User: The target is the Fibrobacter succinogenes major paralogous domain-containing protein, from an unclassified Fibrobacter.

Target sequence: MKNIFARMGVAVLVSAMAFALNACGSDSGSSAGDDPGTSNGNVETSSMIDSRDGQKYKTVKIGKMVWMAENMNYKTAASKCYDDKSENCEKYGRLYTWNDAMNACPGGWHLPNKDEFEGLRTLAGQTAEDIEKAGVVLKSKSGWAENGNGTDDFGFGALPAGDYDGIDDGLFDDEGKRTRFWSSTEESSGNGYYLRLGYNSDNASINSSDKRNGLSVRCVKD

Starting minibinder sequence: KEKRKKILLMFLDDPEKAIEEIENDEELKKEYADIKEFLEEVLEELSEEELEKFFKIVKGSPDVPDFDDQELFNFMKIKFEEFLEKR

This is the structural model for those sequences.
């Protein structure tokens, strides 16, 4: 009986991994810009306005890429505010299913793929001088439970927005304790990859979640 | 949730006992069939020496203590696929 149970999980994982390997072309941002001589050592910040709804988002340059410094808040059919309270959308942005996340970023921006998140983690780990402390660099300086606040060295300012269980009970969880950012990279037909930060970990890790769950979105510029 | 994570962690130390815990409980057999299928696949695909290396990879991750049960399960599946690709 053992052998008939095993086959489907392995085949699915292999398929998802195969197409993810080909992501970073020649146009990705490079890290040449993090030298001490960069513009007085300040974080390079700007902003953009989403023409679809007029919302303004801060942006930051990290390495050669420009990231949104706030979570997306563009309303889509399945996206939600934490606890269904509008003030939580103002604070944390919206929580999106994976399919809605694929359409959340405005024109000229995209949902990061797995390699782009790995690159962000690498730069943060270099700044921390410890890849296992990349999360400290990415987390906001306030809002995290216990001793979980980060140093926010890039202005990425990841907030502990929590998530939404789209499978069973529709409950929100982990405000103050965790954030997960959707990636455009599928892990399987039912799961997408995400970048994870937690109040009780210095790391930034990549894992997968059911596409029906509601996670945050951070866009990166094309 | 706590029992599901406990069984996954038990597998990393005593794989046969983890499977027996599921098999010896009719309710767990139904609820944890997905976990059992995965755990049996790991045992079927990996030699004893490979299994020890795989367990060290999973246990060595600094995030594992912080994962809930579903995060741990998904992480183990990802690491198992990676292990098979690099063999």
């Amino acid at each position: 009986m053992k052998n008939i149970f095993a086959r489907m999980g392995v085949a699915v994982l292999v398929s998802a991994m195969a197409f993810a390997l080909n992501a970073c072309g020649s146009d990705s941002g490079s890290s040449a810009g993090d030298d001490p001589g960069t513009s007085n050592g300040n974080v390079e910040t700007s902003s953009m306005i989403d023409s679809r709804d007029g919302q303004k988002y801060k942006t930051v340059k990290i390495g050669k890429m420009v990231w949104m410094a706030e979570n997306m808040n563009y309303k889509t059919a399945a996206s939600k505010c934490y606890d269904d309270k509008s003030e939580n959308c103002e604070k944390y942005g919206r929580l999106y299913t994976w399919n809605d996340a694929m359409n959340a970023c405005p024109g000229g921006w995209h949902l990061p793929n797995k390699d782009e998140f790995e690159g962000l983690r690498t730069l943060a780990g270099q700044t921390a001088e410890d890849i296992e402390k990349a999360g400290v660099v990415l987390k906001s300086k306030s809002g995290w439970a216990e001793n979980g606040n980060g140093t926010d060295d890039f202005g990425f300012g990841a907030l502990p927005a929590g998530d939404y269980d789209g499978i069973d009970d529709g409950l929100f969880d982990d405000e103050g304790k965790r954030t997960r950012f959707w990636s455009s990279t599928e892990e399987s037909s039912g799961n997408g990859y995400y970048l994870r930060l937690g109040y009780n970990s210095d790391n930034a890790s990549i894992n997968s979640s059911d596409k029906r769950n509601g996670l945050s979105v951070r866009c990166v510029k094309d | 949730k706590e029992k599901r994570k406990k069984i996954l962690l038990m597998f990393l130390d005593d794989p046969e006992k983890a499977i027996e815990e599921i098999e010896n409980d009719e309710e767990l057999k139904k609820e944890y069939a997905d976990i059992k299928e995965f755990l049996e696949e790991v045992l079927e695909e990996l030699s004893e020496e490979e299994l020890e290396k795989f367990f060290k990879i999973v246990k060595g991750s600094p995030d594992v203590p912080d994962f809930d049960d579903q995060e741990l399960f998904n992480f183990m599946k990802i690491k198992f696929e990676e292990f098979l690709e690099k063999r």

Reply: None of these binders has been made or tested; their structures and binding effects are all predictions.

User: Is the binder mutation Glu44→Gln expected to enhance or reduce affinity?

Reply: It is expected to do neither. In helix 3, Glu44 only grazes target Lys2 and Arg7, and glutamine makes no lasting contact, though the pose shifts. The starting sequence remains the working design.

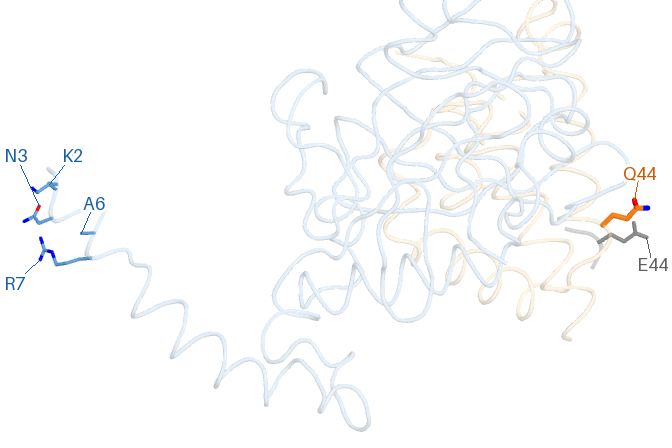
Glu44→Gln with target Lys2 and Arg7, showing the old side chain in gray, the new in orange and target residues in blue. Dashes in these pictures mark polar contacts in a single prediction; the text counts only contacts that most of the models share.

User: Could Glu41→Phe cost the binder some grip?

Reply: No, the predicted grip stays about as before, so Glu41 stays. This helix 3 glutamate has no steady partner, whereas phenylalanine rests against target Phe5. As the binder shifts, its Phe38 meets target Met8 but its Ile78 leaves target Asn207, perhaps cancelling the gains.

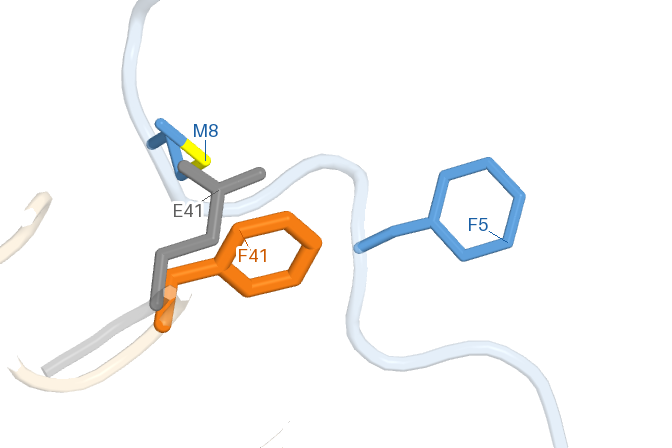
Glu41→Phe with target Phe5 and Met8.

User: Which direction does binding move with Ile78→Tyr?

Reply: Downward, in the prediction. Ile78, in helix 5, nestles against target Glu187 and Asn207. With tyrosine the binder cannot be placed reliably, suggesting that the larger ring fits poorly.

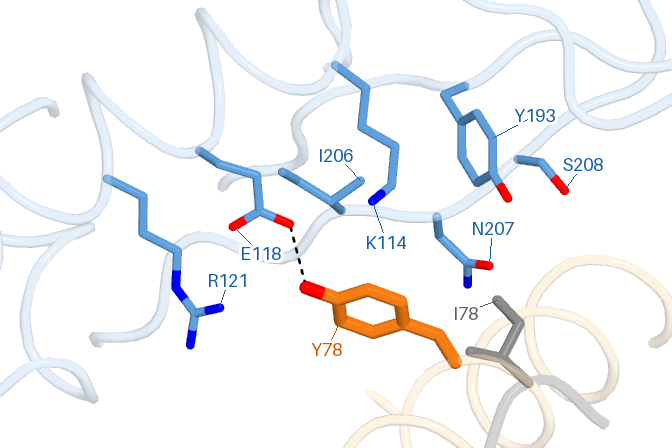
Ile78→Tyr with target Tyr193, Ile206, Asn207 and Ser208.

User: Does Phe67→Lys outperform the working design at binding?

Reply: No, it is predicted to underperform. Phe67, in a binder loop, lies against target Arg196, while the lysine variant has no dependable pose. An aromatic face suits arginine, which another positive charge may repel.

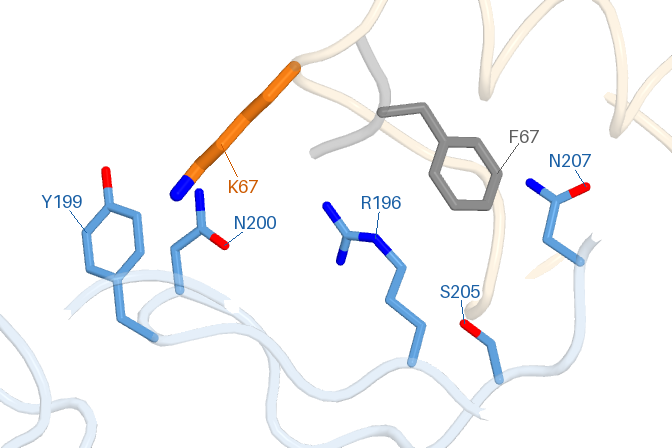
Phe67→Lys with target Arg196, Tyr199 and Asn200.

User: Should Glu40→Arg raise or lower affinity?

Reply: It is expected to raise it greatly, and Arg40 joins the working design. Neither residue at this helix 3 position touches the target steadily. The pose shifts, and binder Asp66 trades a hydrogen bond to target Asn200 for a salt bridge with target Arg196. The effect seems indirect, and the contacts do not explain how it arises.

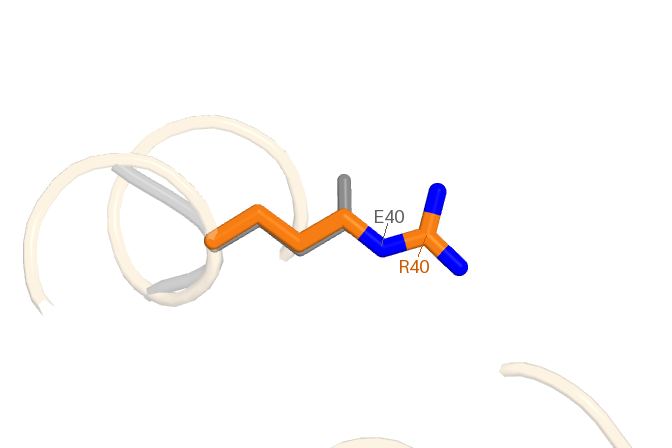
Glu40→Arg, with no target residue near enough to draw.

User: Could Ile78→Val loosen the binder's hold?

Reply: Yes, the modelled hold loosens sharply. Ile78 now sits against target Tyr193 and Asn207, but valine yields no trustworthy placement. Being one carbon smaller, it may not reach that surface.

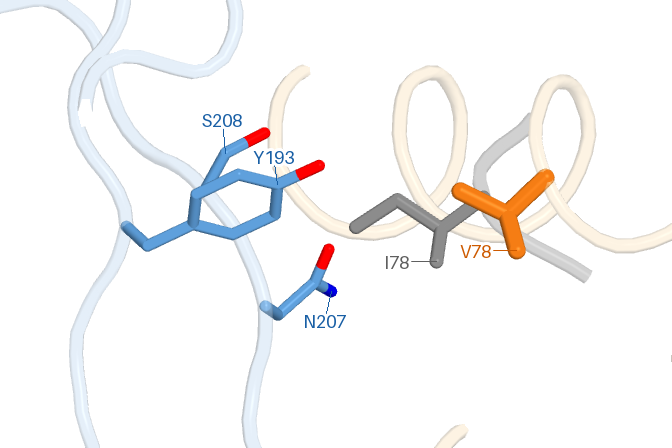
Ile78→Val with target Tyr193, Asn207 and Ser208.

User: Which way does binding go in a round pairing Glu71→Gln with Phe75→Asp?

Reply: Steeply downward, as computed. From helix 5, Glu71 forms salt bridges with target Arg178 and Arg196 and a hydrogen bond to target Tyr194, while both binder positions bond to target Asn207 through their backbones. The variant finds no convincing pose. Losing the charge at 71 or the hydrophobic ring at 75 could be responsible.

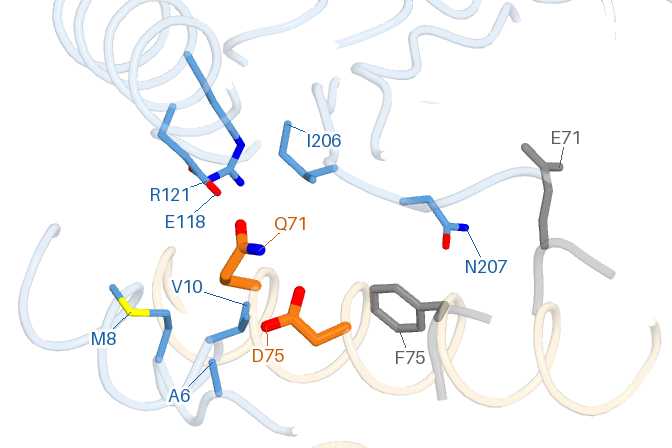
Glu71→Gln and Phe75→Asp with target Glu118, Arg121, Ile206 and Asn207.

User: Does Glu81→Arg bind better than the working design?

Reply: Yes, it is predicted to, and Arg81 is carried forward. Glu81, in helix 5, has no steady contact in the working design and lies near the like-charged target Glu187 in the starting one. Arginine leans on Glu187, forms a salt bridge with it and hydrogen-bonds to target Tyr193. Binder Ile78 also regains contact with Glu187. Complementary charge is the likely reason.

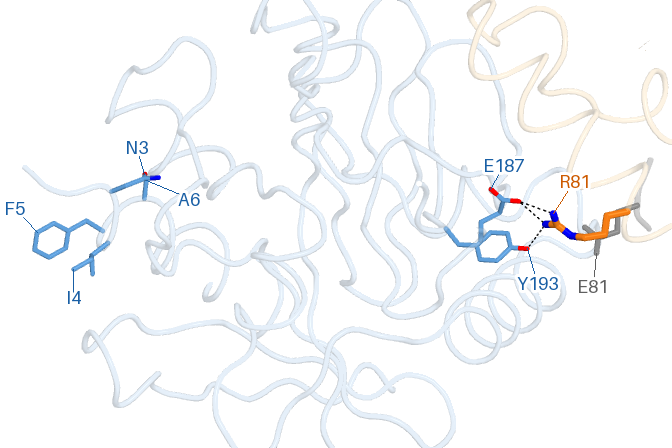
Glu81→Arg with target Glu187 and Tyr193.

User: Is Asp63→Leu expected to be affinity-enhancing or affinity-reducing?

Reply: Expected to be strongly reducing. In the binder loop, Asp63 hydrogen-bonds to target Ser201, Asn203 and Ser205. Leucine's side chain cannot accept such bonds, which probably explains why no reliable pose emerges.

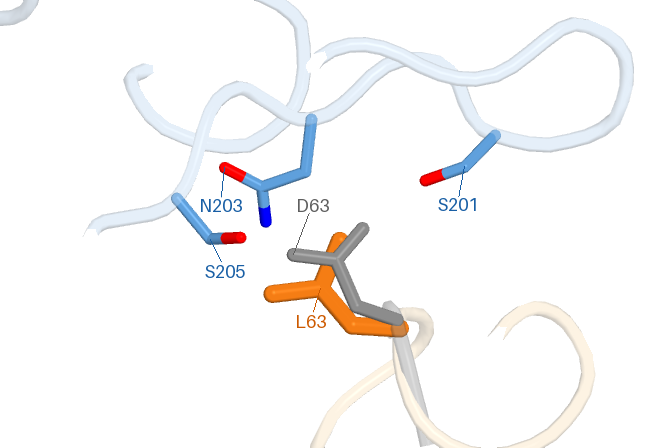
Asp63→Leu with target Ser201, Asn203 and Ser205.

User: Could Phe75→Leu with Arg81→Met cost some grip?

Reply: Yes, the predicted grip loosens greatly. Leu75 merely brushes target Asn207, without the earlier backbone hydrogen bond, and Met81 keeps none of arginine's links to target Glu187 and Tyr193. Either loss could matter, and this round cannot separate them.

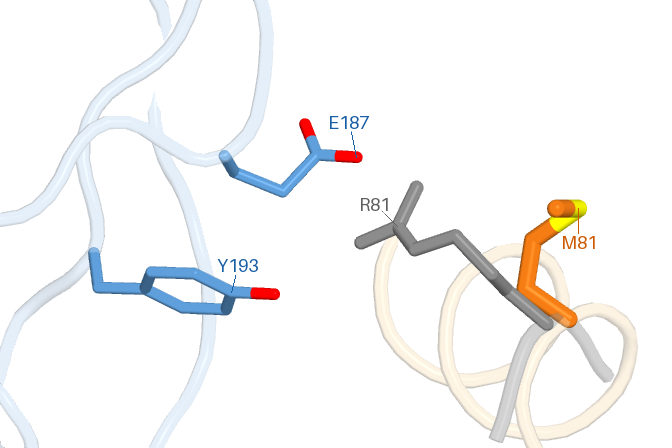
Arg81→Met with target Glu187 and Tyr193.

User: Where does binding move with Arg81→Tyr?

Reply: Far downward, by prediction. The salt bridge to target Glu187 and the hydrogen bond to target Tyr193 vanish, and tyrosine finds no stable partner. Bulk and a hydroxyl apparently cannot replace a positive charge.

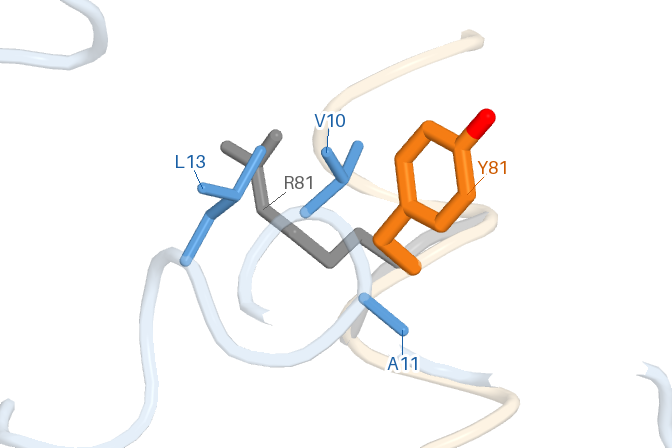
Arg81→Tyr with target Val10, Ala11 and Leu13.

User: Does Asp66→Trp with Phe75→Tyr outperform the working design?

Reply: No, its computed binding is much weaker. Loop residue Asp66 holds target Arg196 by a salt bridge and a backbone hydrogen bond, and Phe75's backbone bonds to target Asn207. The variant's placement is uncertain. Both replacements are larger, so either might crowd its surroundings.

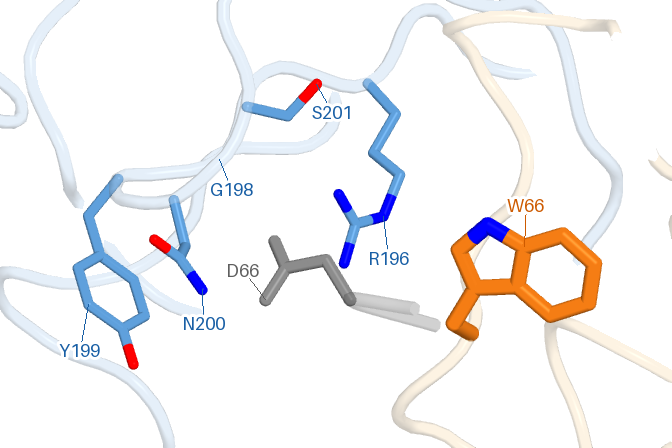
Asp66→Trp with target Arg196, Tyr199 and Asn200.

User: Should Ile78→Asn enhance or reduce affinity?

Reply: It is expected to reduce it greatly. Ile78 by now fits against target Glu187, Tyr193, Asn207 and Ser208, whereas asparagine offers only a hydrogen bond to Ser208. That seems a poor exchange for broad nonpolar packing.

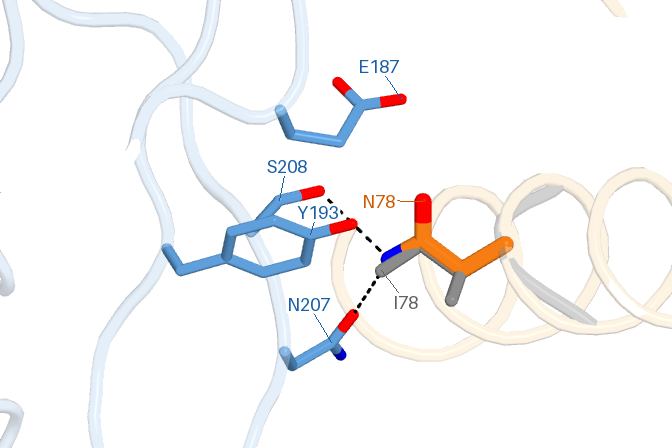
Ile78→Asn with target Glu187, Tyr193, Asn207 and Ser208.

User: Could Pro65→Asn with Asp66→Ala weaken the grip?

Reply: No, the modelled grip tightens, and both loop mutations enter the working design. Position 65 has no steady target contact before or after. In a shifted pose, Ala66 gives up the salt bridge with target Arg196, keeps the backbone hydrogen bond to it and settles against target Asn200. Removing proline may free the loop, or alanine may fit more snugly; neither can be credited alone.

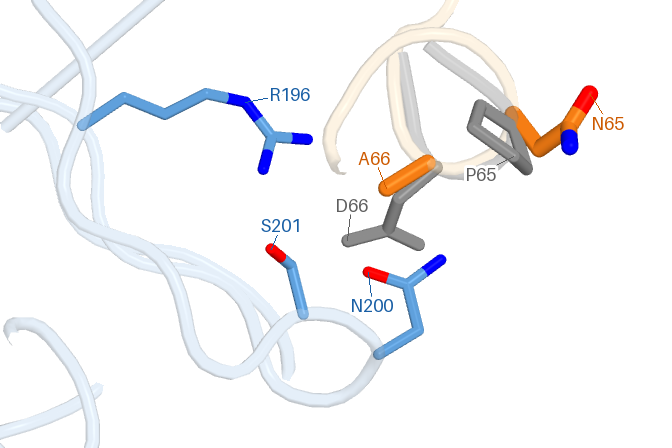
Pro65→Asn and Asp66→Ala with target Arg196, Asn200 and Ser201.

User: Which direction does binding take with Val64→Ile and Arg81→Lys?

Reply: Predicted binding stays roughly flat, so neither is kept. Loop position 64 remains without a lasting contact. The pose shifts, and Lys81 preserves the salt bridge with target Glu187, hydrogen-bonding to that residue's backbone instead of target Tyr193. This suggests that charge matters most at 81.

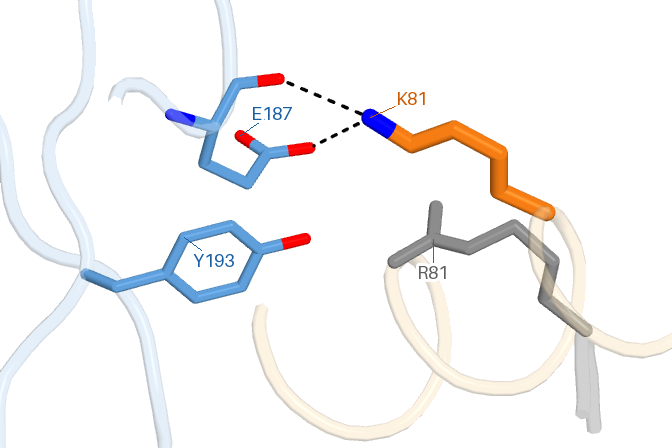
Arg81→Lys with target Glu187 and Tyr193.

User: Does Phe67→Ser beat the working design at binding?

Reply: No, it is predicted to fall far short. The ring's contact with target Arg196 disappears, the binder shifts, and serine only skims target Asp174. Together with the lysine result, this points to a need for the ring.

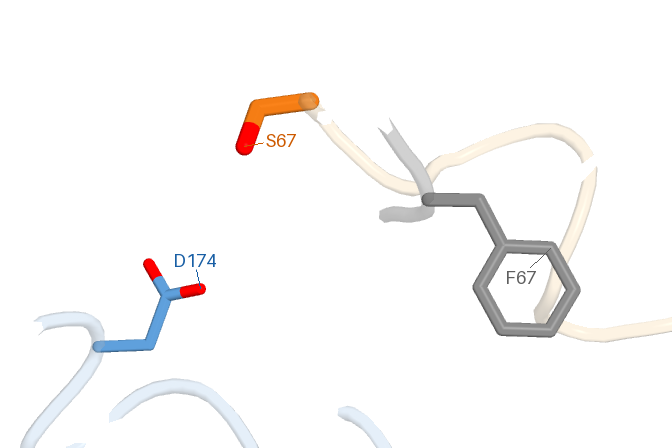
Phe67→Ser with target Asp174.

User: Which design ranks highest overall?

Reply: The one carrying Glu40→Arg, Pro65→Asn, Asp66→Ala and Glu81→Arg. It is predicted to bind far better than the start, and its interface is modelled with confidence.

Final sequence: KEKRKKILLMFLDDPEKAIEEIENDEELKKEYADIKEFLREVLEELSEEELEKFFKIVKGSPDVNAFDDQELFNFMKIKFREFLEKR

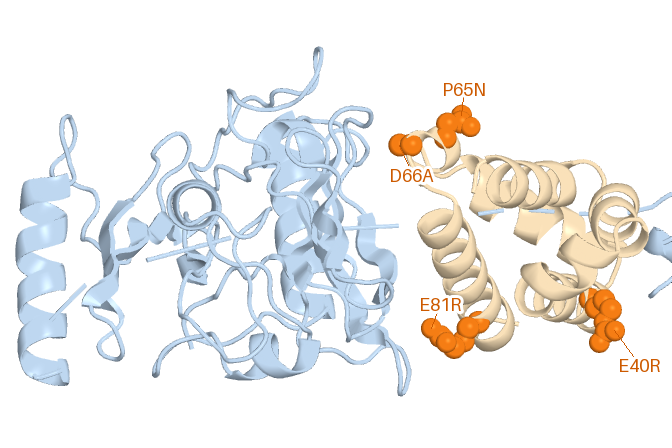
The final complex, with the target pale blue, the binder pale orange and side chains that differ from the start as orange spheres.

User: What does this target want from a binder?

Reply: The predictions favor an interface carried by the binder's loop and helix 5. In the loop, they favor aspartate at 63 for target Ser201, Asn203 and Ser205, and phenylalanine at 67 against target Arg196. A small residue at 66 appears suitable, with alanine favored alongside Asn65. Binder Pro62, Asp68 and Asn74 also touch the target, but no round varies them.

In helix 5, they favor isoleucine at 78 and a positive side chain at 81 facing target Glu187. They also support keeping Glu71, opposite target Arg178 and Arg196, and Phe75, though that evidence comes from paired mutations. Away from the interface, they favor Arg40.

They disfavor leucine at 63, lysine or serine at 67, a smaller, bulkier or polar replacement at 78, and losing the positive charge at 81.